Client: The target is a ChrR-like cupin domain-containing protein.

Target sequence: MPETTREMLTLGGWKELAFEPFRAGVEIHWIRRFESDQPGVALLKYGAGAAVPRHRHEGLETIFVLDGTQSDEAGDYGCGSYVVNAAGTEHSVWSDTGCVVLIQWDRPIRILEEEMA

Starting minibinder: NKKVSKERAEELIEEMEDVAEEVIEKIEEKGEDPSEAKAMYEQYMSEVEEAYEKAEKEGDYTDLAALINNQMDFIMFMAQ

Computed backbone of the complex, before any changes:
């Protein structure tokens, strides 16, 4: 039996979901919160101009773009894009116009501090 | 939809601080460098401080409480 379900996400169903503050300009709808050794799964909603500073993926991360465009240093990912970030990789993320993504993290990300080199 | 009191929001901030301290201690006990965890916590606290100022101005601490609770997962499980 499924633990939980969300319907019609690719057909605008995310608009019916409750989002909560998560970061400056970014809201979250949890599907499955982190537990011990279990992945987290959520929708993230970026306002226009919102960003997540440079971070490292500590586990596998998958992103499916449900609406709008999410960007990183490698490119722009519009609605329908599927992005896989391997453990050990780093990037910054932003959305000029705003976006909604379905995200799964095997492990929480590590936000990186500014370094000399 | 119960509104969050200022006192409850302050308790949540203290809980976040306690969790971060415990996680940093676990990292150190493993012989690992806690500097990335400390930087991450400082970034989150900066956002919490901004949200606290907004909450005081508006008299409503509900968004601040949600912010803390949603960031807590990323702090709590850093030392796994």
């Amino acid at each position: 039996m499924p633990e939980t379900t969300r319907e019609m996400l690719t057909l605008g169903g995310w608009k019916e979901l409750a989002f909560e503050p998560f970061r400056a300009g970014v809201e979250i709808h949890w599907i499955r919160r982190f537990e011990s050794d279990q992945p987290g799964v959520a929708l993230l909603k970026y306002g226009a101009g919102a960003a997540v500073p440079r971070h490292r993926h500590e586990g596998l991360e998958t992103i499916f773009v449900l609406d709008g465009t999410q960007s990183d240093e490698a490119g722009d990912y519009g609605c329908g894009s599927y992005v896989v970030n391997a453990a050990g990789t780093e990037h910054s993320v932003w959305s000029d116009t705003g976006c909604v993504v379905l995200i799964q993290w095997d492990r929480p990300i590590r936000i990186l501090e500014e370094e000399m080199a | 939809n119960k509104k969050v009191s200022k006192e409850r929001a302050e308790e949540l901030i203290e809980e976040m601080e306690d969790v971060a301290e415990e996680v940093i201690e676990k990292i150190e006990e493993k012989g690992e460098d806690p500097s990335e965890a400390k930087a991450m916590y400082e970034q989150y606290m900066s956002e919490v401080e901004e949200a606290y100022e907004k909450a005081e101005k508006e008299g409503d601490y509900t968004d601040l409480a949600a912010l803390i609770n949603n960031q807590m997962d990323f702090i709590m499980f850093m030392a796994q």

Consultant: Every structure and binding outcome here comes from prediction, and none from measurement.

Client: Is a design with binder mutations A39D and M40L likely to gain or lose affinity?

Consultant: Likely to lose a great deal. In the starting binder's second helix, Ala39 rests against target Glu113, and Met40 against target Arg110 and Ile111. The variant has no reliable modelled placement. Asp39 might repel Glu113, but the mutations' effects cannot be separated. The starting sequence remains the template, meaning the best design so far.

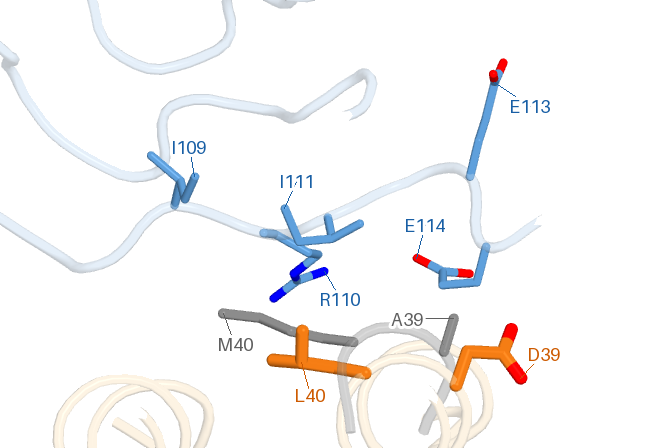
A39D and M40L near target Arg110, Ile111 and Glu113, with old side chains gray, new ones orange and target residues blue. Each close-up shows one of several predicted models, with close polar atoms joined by dashes; the description keeps to bonds found in a majority of the models.

Client: How does D73E stack up against the template?

Consultant: Roughly level in predicted binding, so it is not kept. On the binder's third helix, either acid lies against target Trp30 and forms a salt bridge with Arg33. The longer glutamate adds a hydrogen bond to the target's Phe34 backbone, while binder Asn69 loses its backbone bond to Arg33, perhaps an even trade.

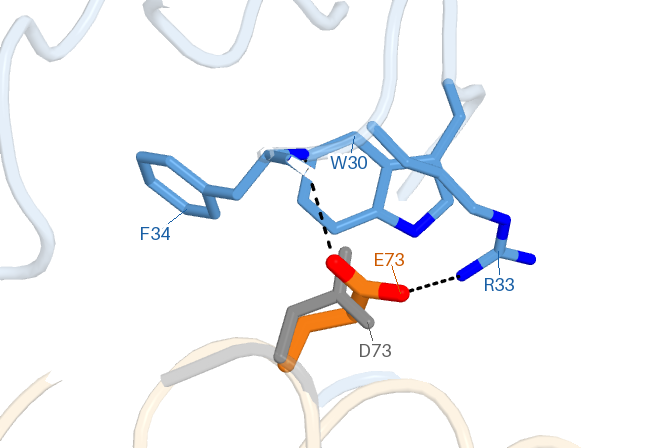
D73E beside target Trp30, Arg33 and Phe34.

Client: Does A39K do anything to binding at all?

Consultant: Not really; it is predicted to be neutral, and the template stays. Lysine gives up alanine's contact with target Glu113 and finds no lasting partner, while binder Gln80 gains a backbone hydrogen bond to target Arg107. The Ala39 contact seems dispensable.

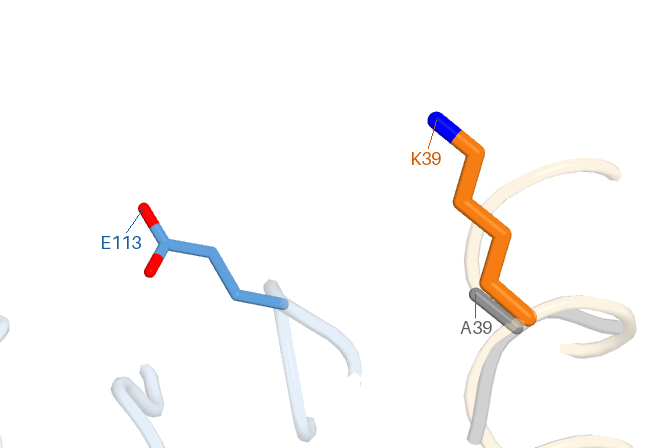
A39K with target Glu113.

Client: Tell me if F74K compromises binding.

Consultant: Yes, severely, in the prediction. Binder Phe74 extends from the third helix into a hydrophobic patch of target Phe22, Trp30, Phe34, Trp105, Pro108 and Ile109. With lysine, no convincing complex emerges, plausibly because a charge is costly to bury among those rings. Phe74 stays.

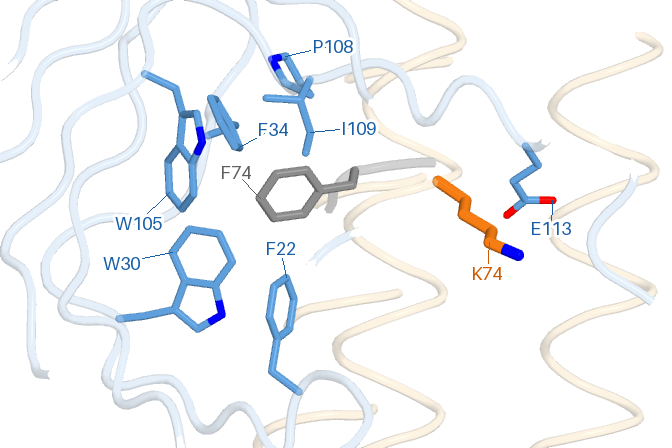
F74K among target Phe22, Trp30, Phe34, Trp105 and Pro108.

Client: How should F77N rank against the template?

Consultant: Level with it in computed binding, so it is not adopted. Phe77, late in the binder's third helix, touches target Phe34, Glu35, Ser36 and Pro108. Asparagine retains only Pro108, which suggests that the ring contributes less than its contacts imply.

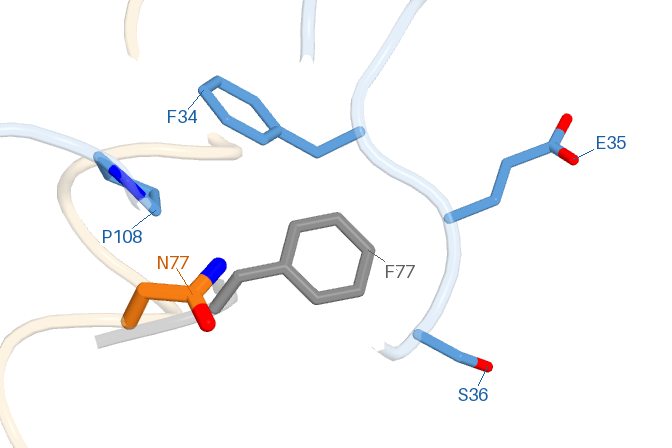
F77N near target Phe34, Glu35, Ser36 and Pro108.

Client: Is the design with F74Y and M78L a better binder than the template?

Consultant: No, it is predicted to be poorer, and both mutations are dropped. In the template, Phe74 occupies the aromatic patch and loop residue Met78 makes a backbone hydrogen bond to target Arg110. The variant cannot be placed with confidence. Tyrosine's hydroxyl may suit that patch badly, but leucine could also be responsible.

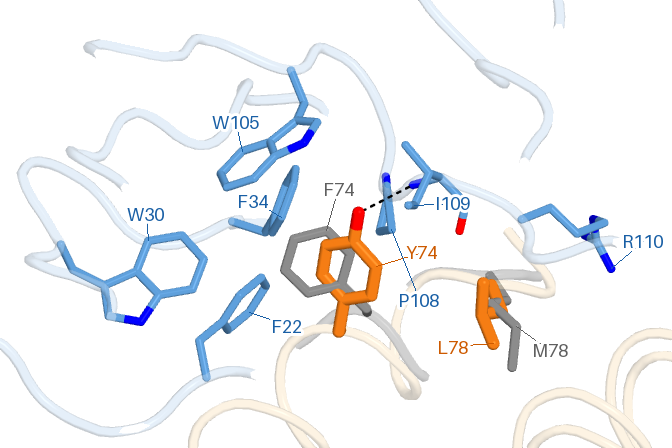
F74Y and M78L with target Phe22, Trp30, Phe34, Trp105 and Arg110.

Client: Assess whether M40Y is likely to gain or lose affinity.

Consultant: Likely to lose it, so Met40 stays. This flexible binder side chain lies along target Arg110 and Ile111, where a bulky, rigid ring may not fit. That is an inference, since the variant yields no dependable bound structure.

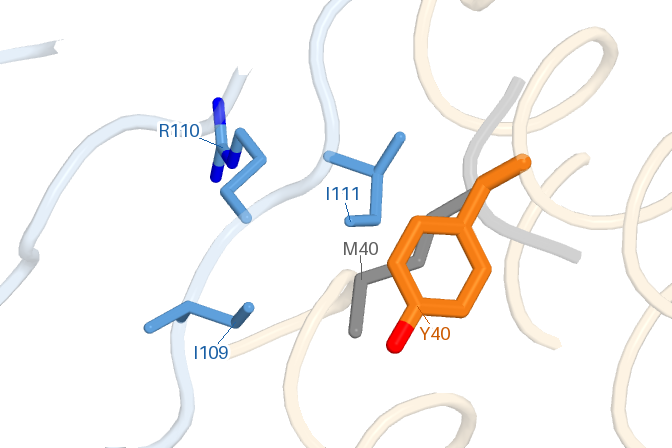
M40Y beside target Ile109, Arg110 and Ile111.

Client: How does D63I compare with the template on binding?

Consultant: Far behind it in the prediction, and it is discarded. Asp63, early in the binder's third helix, touches target Pro21. Isoleucine leaves the binding arrangement uncertain, and that modest original contact does not explain so large a loss.

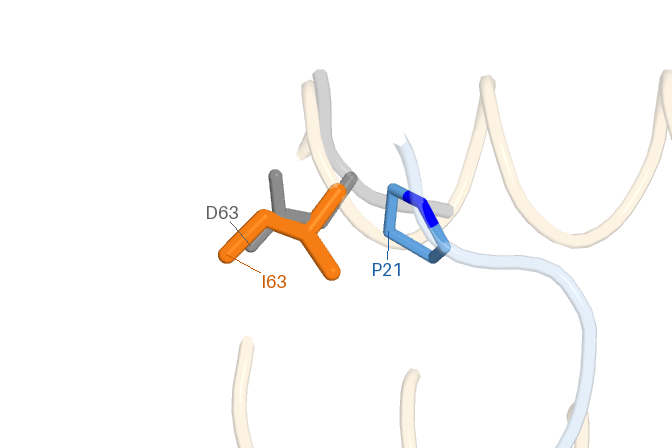
D63I next to target Pro21.

Client: Does L67A affect binding at all?

Consultant: Yes, it is expected to weaken it greatly. Leu67, on the binder's third helix, covers the target strand at Pro21, Phe22 and Arg23. Alanine is probably too short to fill that space, and the variant has no credible docked position. The template is unchanged.

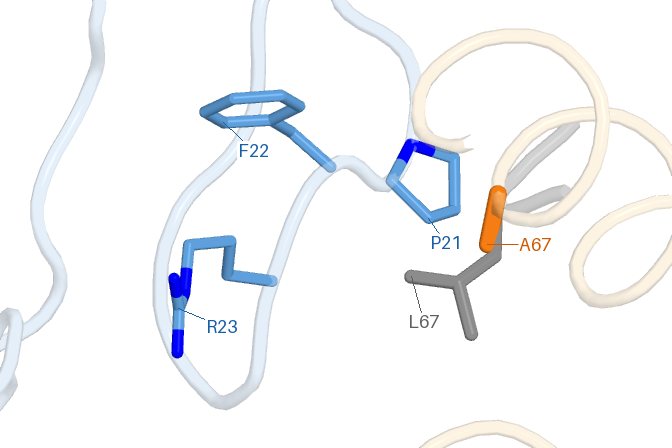
L67A laid onto the earlier design's pose, beside target Pro21, Phe22 and Arg23.

Client: Do M40Q and D63V together compromise binding?

Consultant: No, predicted binding is intact, though no better, so neither is kept. Binder Gln40 preserves methionine's contacts with target Arg110 and Ile111, adding hydrogen bonds to Arg110 and the Ile109 backbone. Binder Val63 still touches target Pro21. One mutation might offset the other; the contacts do not show why valine is tolerated here when isoleucine alone is not.

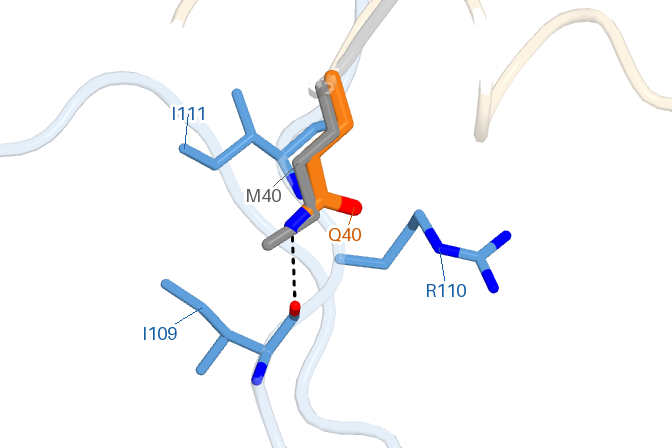
M40Q with target Ile109, Arg110 and Ile111.

Client: Where does N70V rank against the template?

Consultant: Far below it in predicted binding, so Asn70 stays. From the binder's third helix, it hydrogen-bonds to target Glu20, Trp30, Arg33 and the Pro21 backbone while nestling against Phe22 and Ile28. Valine's side chain cannot make such bonds, which probably explains why no trustworthy complex appears.

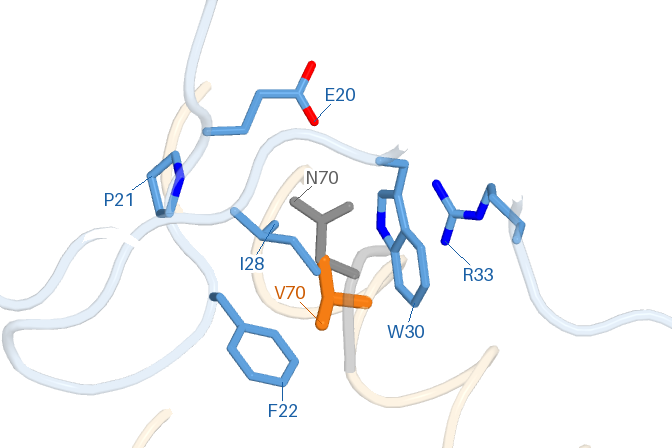
N70V superimposed on the earlier design's pose, near target Glu20, Pro21, Trp30 and Arg33.

Client: Is the L67M version a better binder than the template?

Consultant: Yes, it is predicted to be better, and it becomes the template. Methionine keeps leucine's contacts with target Pro21 and Arg23, though not Phe22. Binder Gln71 now presses against target Phe22, and binder Asp73 against target Phe34. Given the alanine result, this position seems to need hydrophobic bulk, and a flexible, unbranched chain may let its neighbours settle closer.

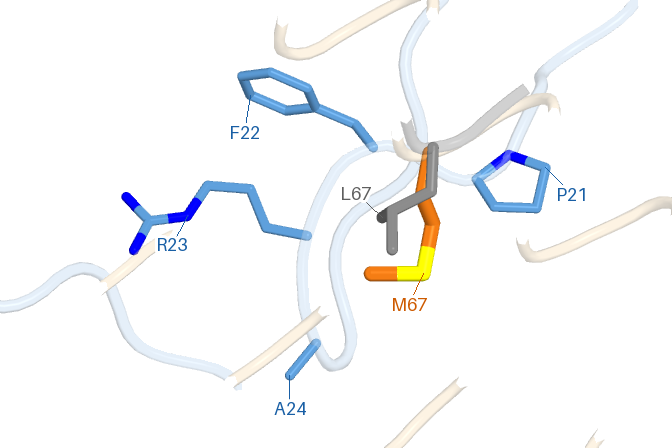
L67M along target Pro21, Phe22, Arg23 and Ala24.

Client: Is A66G likely to gain or lose affinity?

Consultant: Likely to lose it, so Ala66 remains. Its methyl group meets target Pro21, which glycine only grazes. Binder Gln43 also loses contact with target Pro53, and binder Tyr44 with target Arg23. Glycine may both remove packing and loosen the third helix.

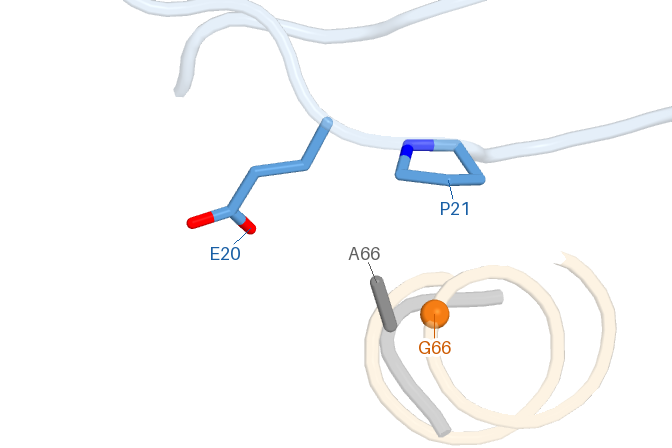
A66G near target Glu20 and Pro21.

Client: How does Q43M stack up against the template?

Consultant: Ahead of it in modelled binding, so it joins L67M in the template. On the binder's second helix, glutamine touches target Pro53 and Ile111, whereas methionine touches Arg23 and Ile111. A nonpolar chain plausibly suits the isoleucine and the hydrocarbon stem of the arginine better than an amide does.

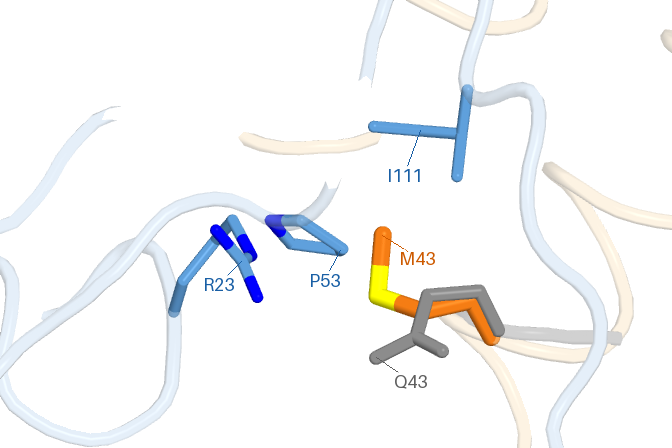
Q43M among target Arg23, Pro53 and Ile111.

Client: Do E47D and D73E together do anything to binding?

Consultant: Not really; the pair is computed to be neutral and is not carried forward. Like glutamate, Asp47 on the binder's second helix forms a salt bridge with target Arg23 and a hydrogen bond to the Ala24 backbone. Binder Glu73 keeps the links to target Arg33 and the Phe34 backbone that Asp73 makes in this template. Either acid appears to serve at both sites.

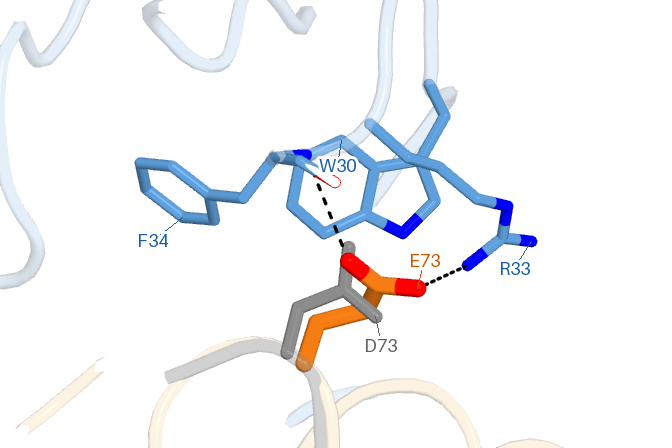
D73E with target Trp30, Arg33 and Phe34.

Client: Tell me if D73M compromises binding.

Consultant: Yes, predicted binding falls sharply, and the template stands. Methionine still lies against target Trp30, Arg33 and Phe34, but loses the Arg33 salt bridge and the Phe34 backbone hydrogen bond. Since glutamate makes both and is tolerated, packing alone seems insufficient here.

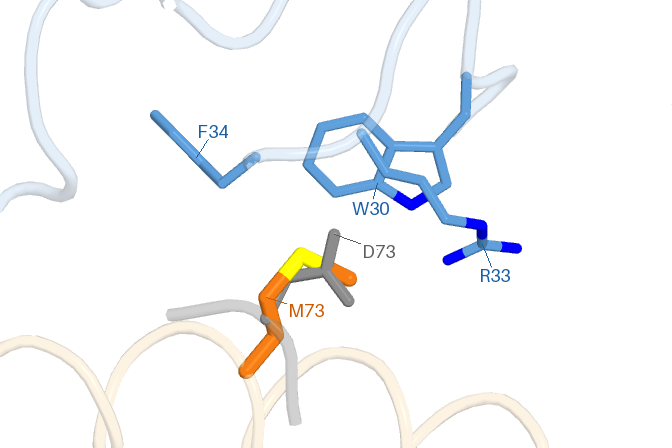
D73M beside target Trp30, Arg33 and Phe34.

Client: How should the design with E36D and D73E rank against the template?

Consultant: Above it in predicted binding, and both mutations are kept. On the binder's second helix, Glu36 forms salt bridges with target Arg56 and Arg110. Asp36 keeps the Arg56 bridge and the packing against target Arg110 and Leu112. It loses the Arg110 bridge but gains a hydrogen bond to the target's Glu113 backbone, despite the like charge nearby. Binder Glu73 preserves the bonds to target Arg33 and Phe34. The earlier neutral results with D73E point toward E36D or the combination, but no design tests E36D alone.

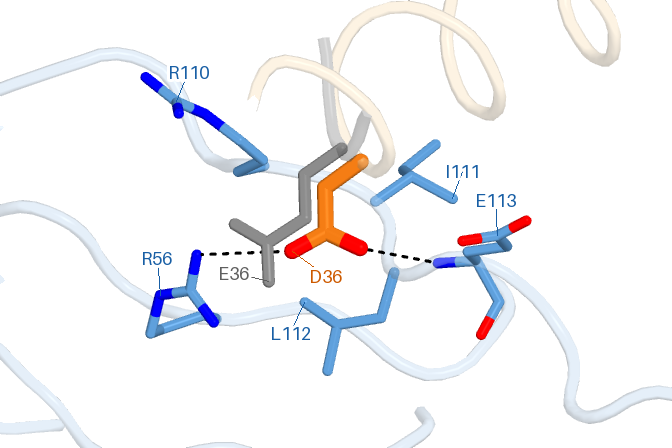
E36D near target Arg56, Arg110, Leu112 and Glu113.

Client: Which design is best overall?

Consultant: The one carrying E36D, Q43M, L67M and D73E, which is predicted to bind far better than the start and has a confidently modelled interface.

Final sequence: NKKVSKERAEELIEEMEDVAEEVIEKIEEKGEDPSDAKAMYEMYMSEVEEAYEKAEKEGDYTDLAAMINNQMEFIMFMAQ

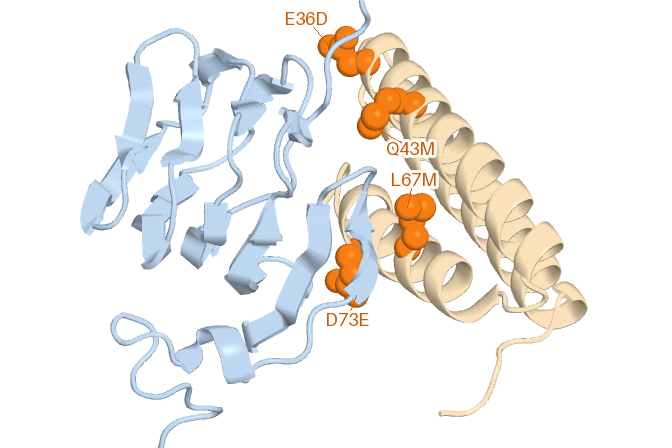
The whole final complex, with the target pale blue, the binder pale orange and side chains that differ from the start as orange spheres.

Client: What does this target want from a binder?

Consultant: On the binder's third helix, the predictions favor phenylalanine at 74 for the target's aromatic patch, asparagine at 70 for hydrogen bonds around target Glu20 and Trp30, and an acid at 73 facing target Arg33. Along the target's Pro21 to Arg23 strand, they prefer methionine to leucine at binder position 67, and alanine to glycine at 66.

On the second helix, they favor methionine at 43 beside target Ile111, with a slender, flexible chain at 40. Acids at 47 and 36 face target Arg23 and Arg56, with Asp36 favored when paired with Glu73. Binder positions 39 and 77 each tolerate a polar replacement.

The predictions argue against lysine at 74, tyrosine at 40, isoleucine at 63, shrinking 66 or 67, and trading the polar bonds at 70 or 73 for nonpolar packing. They also disfavor A39D with M40L and F74Y with M78L, although the cause within each pair is unresolved.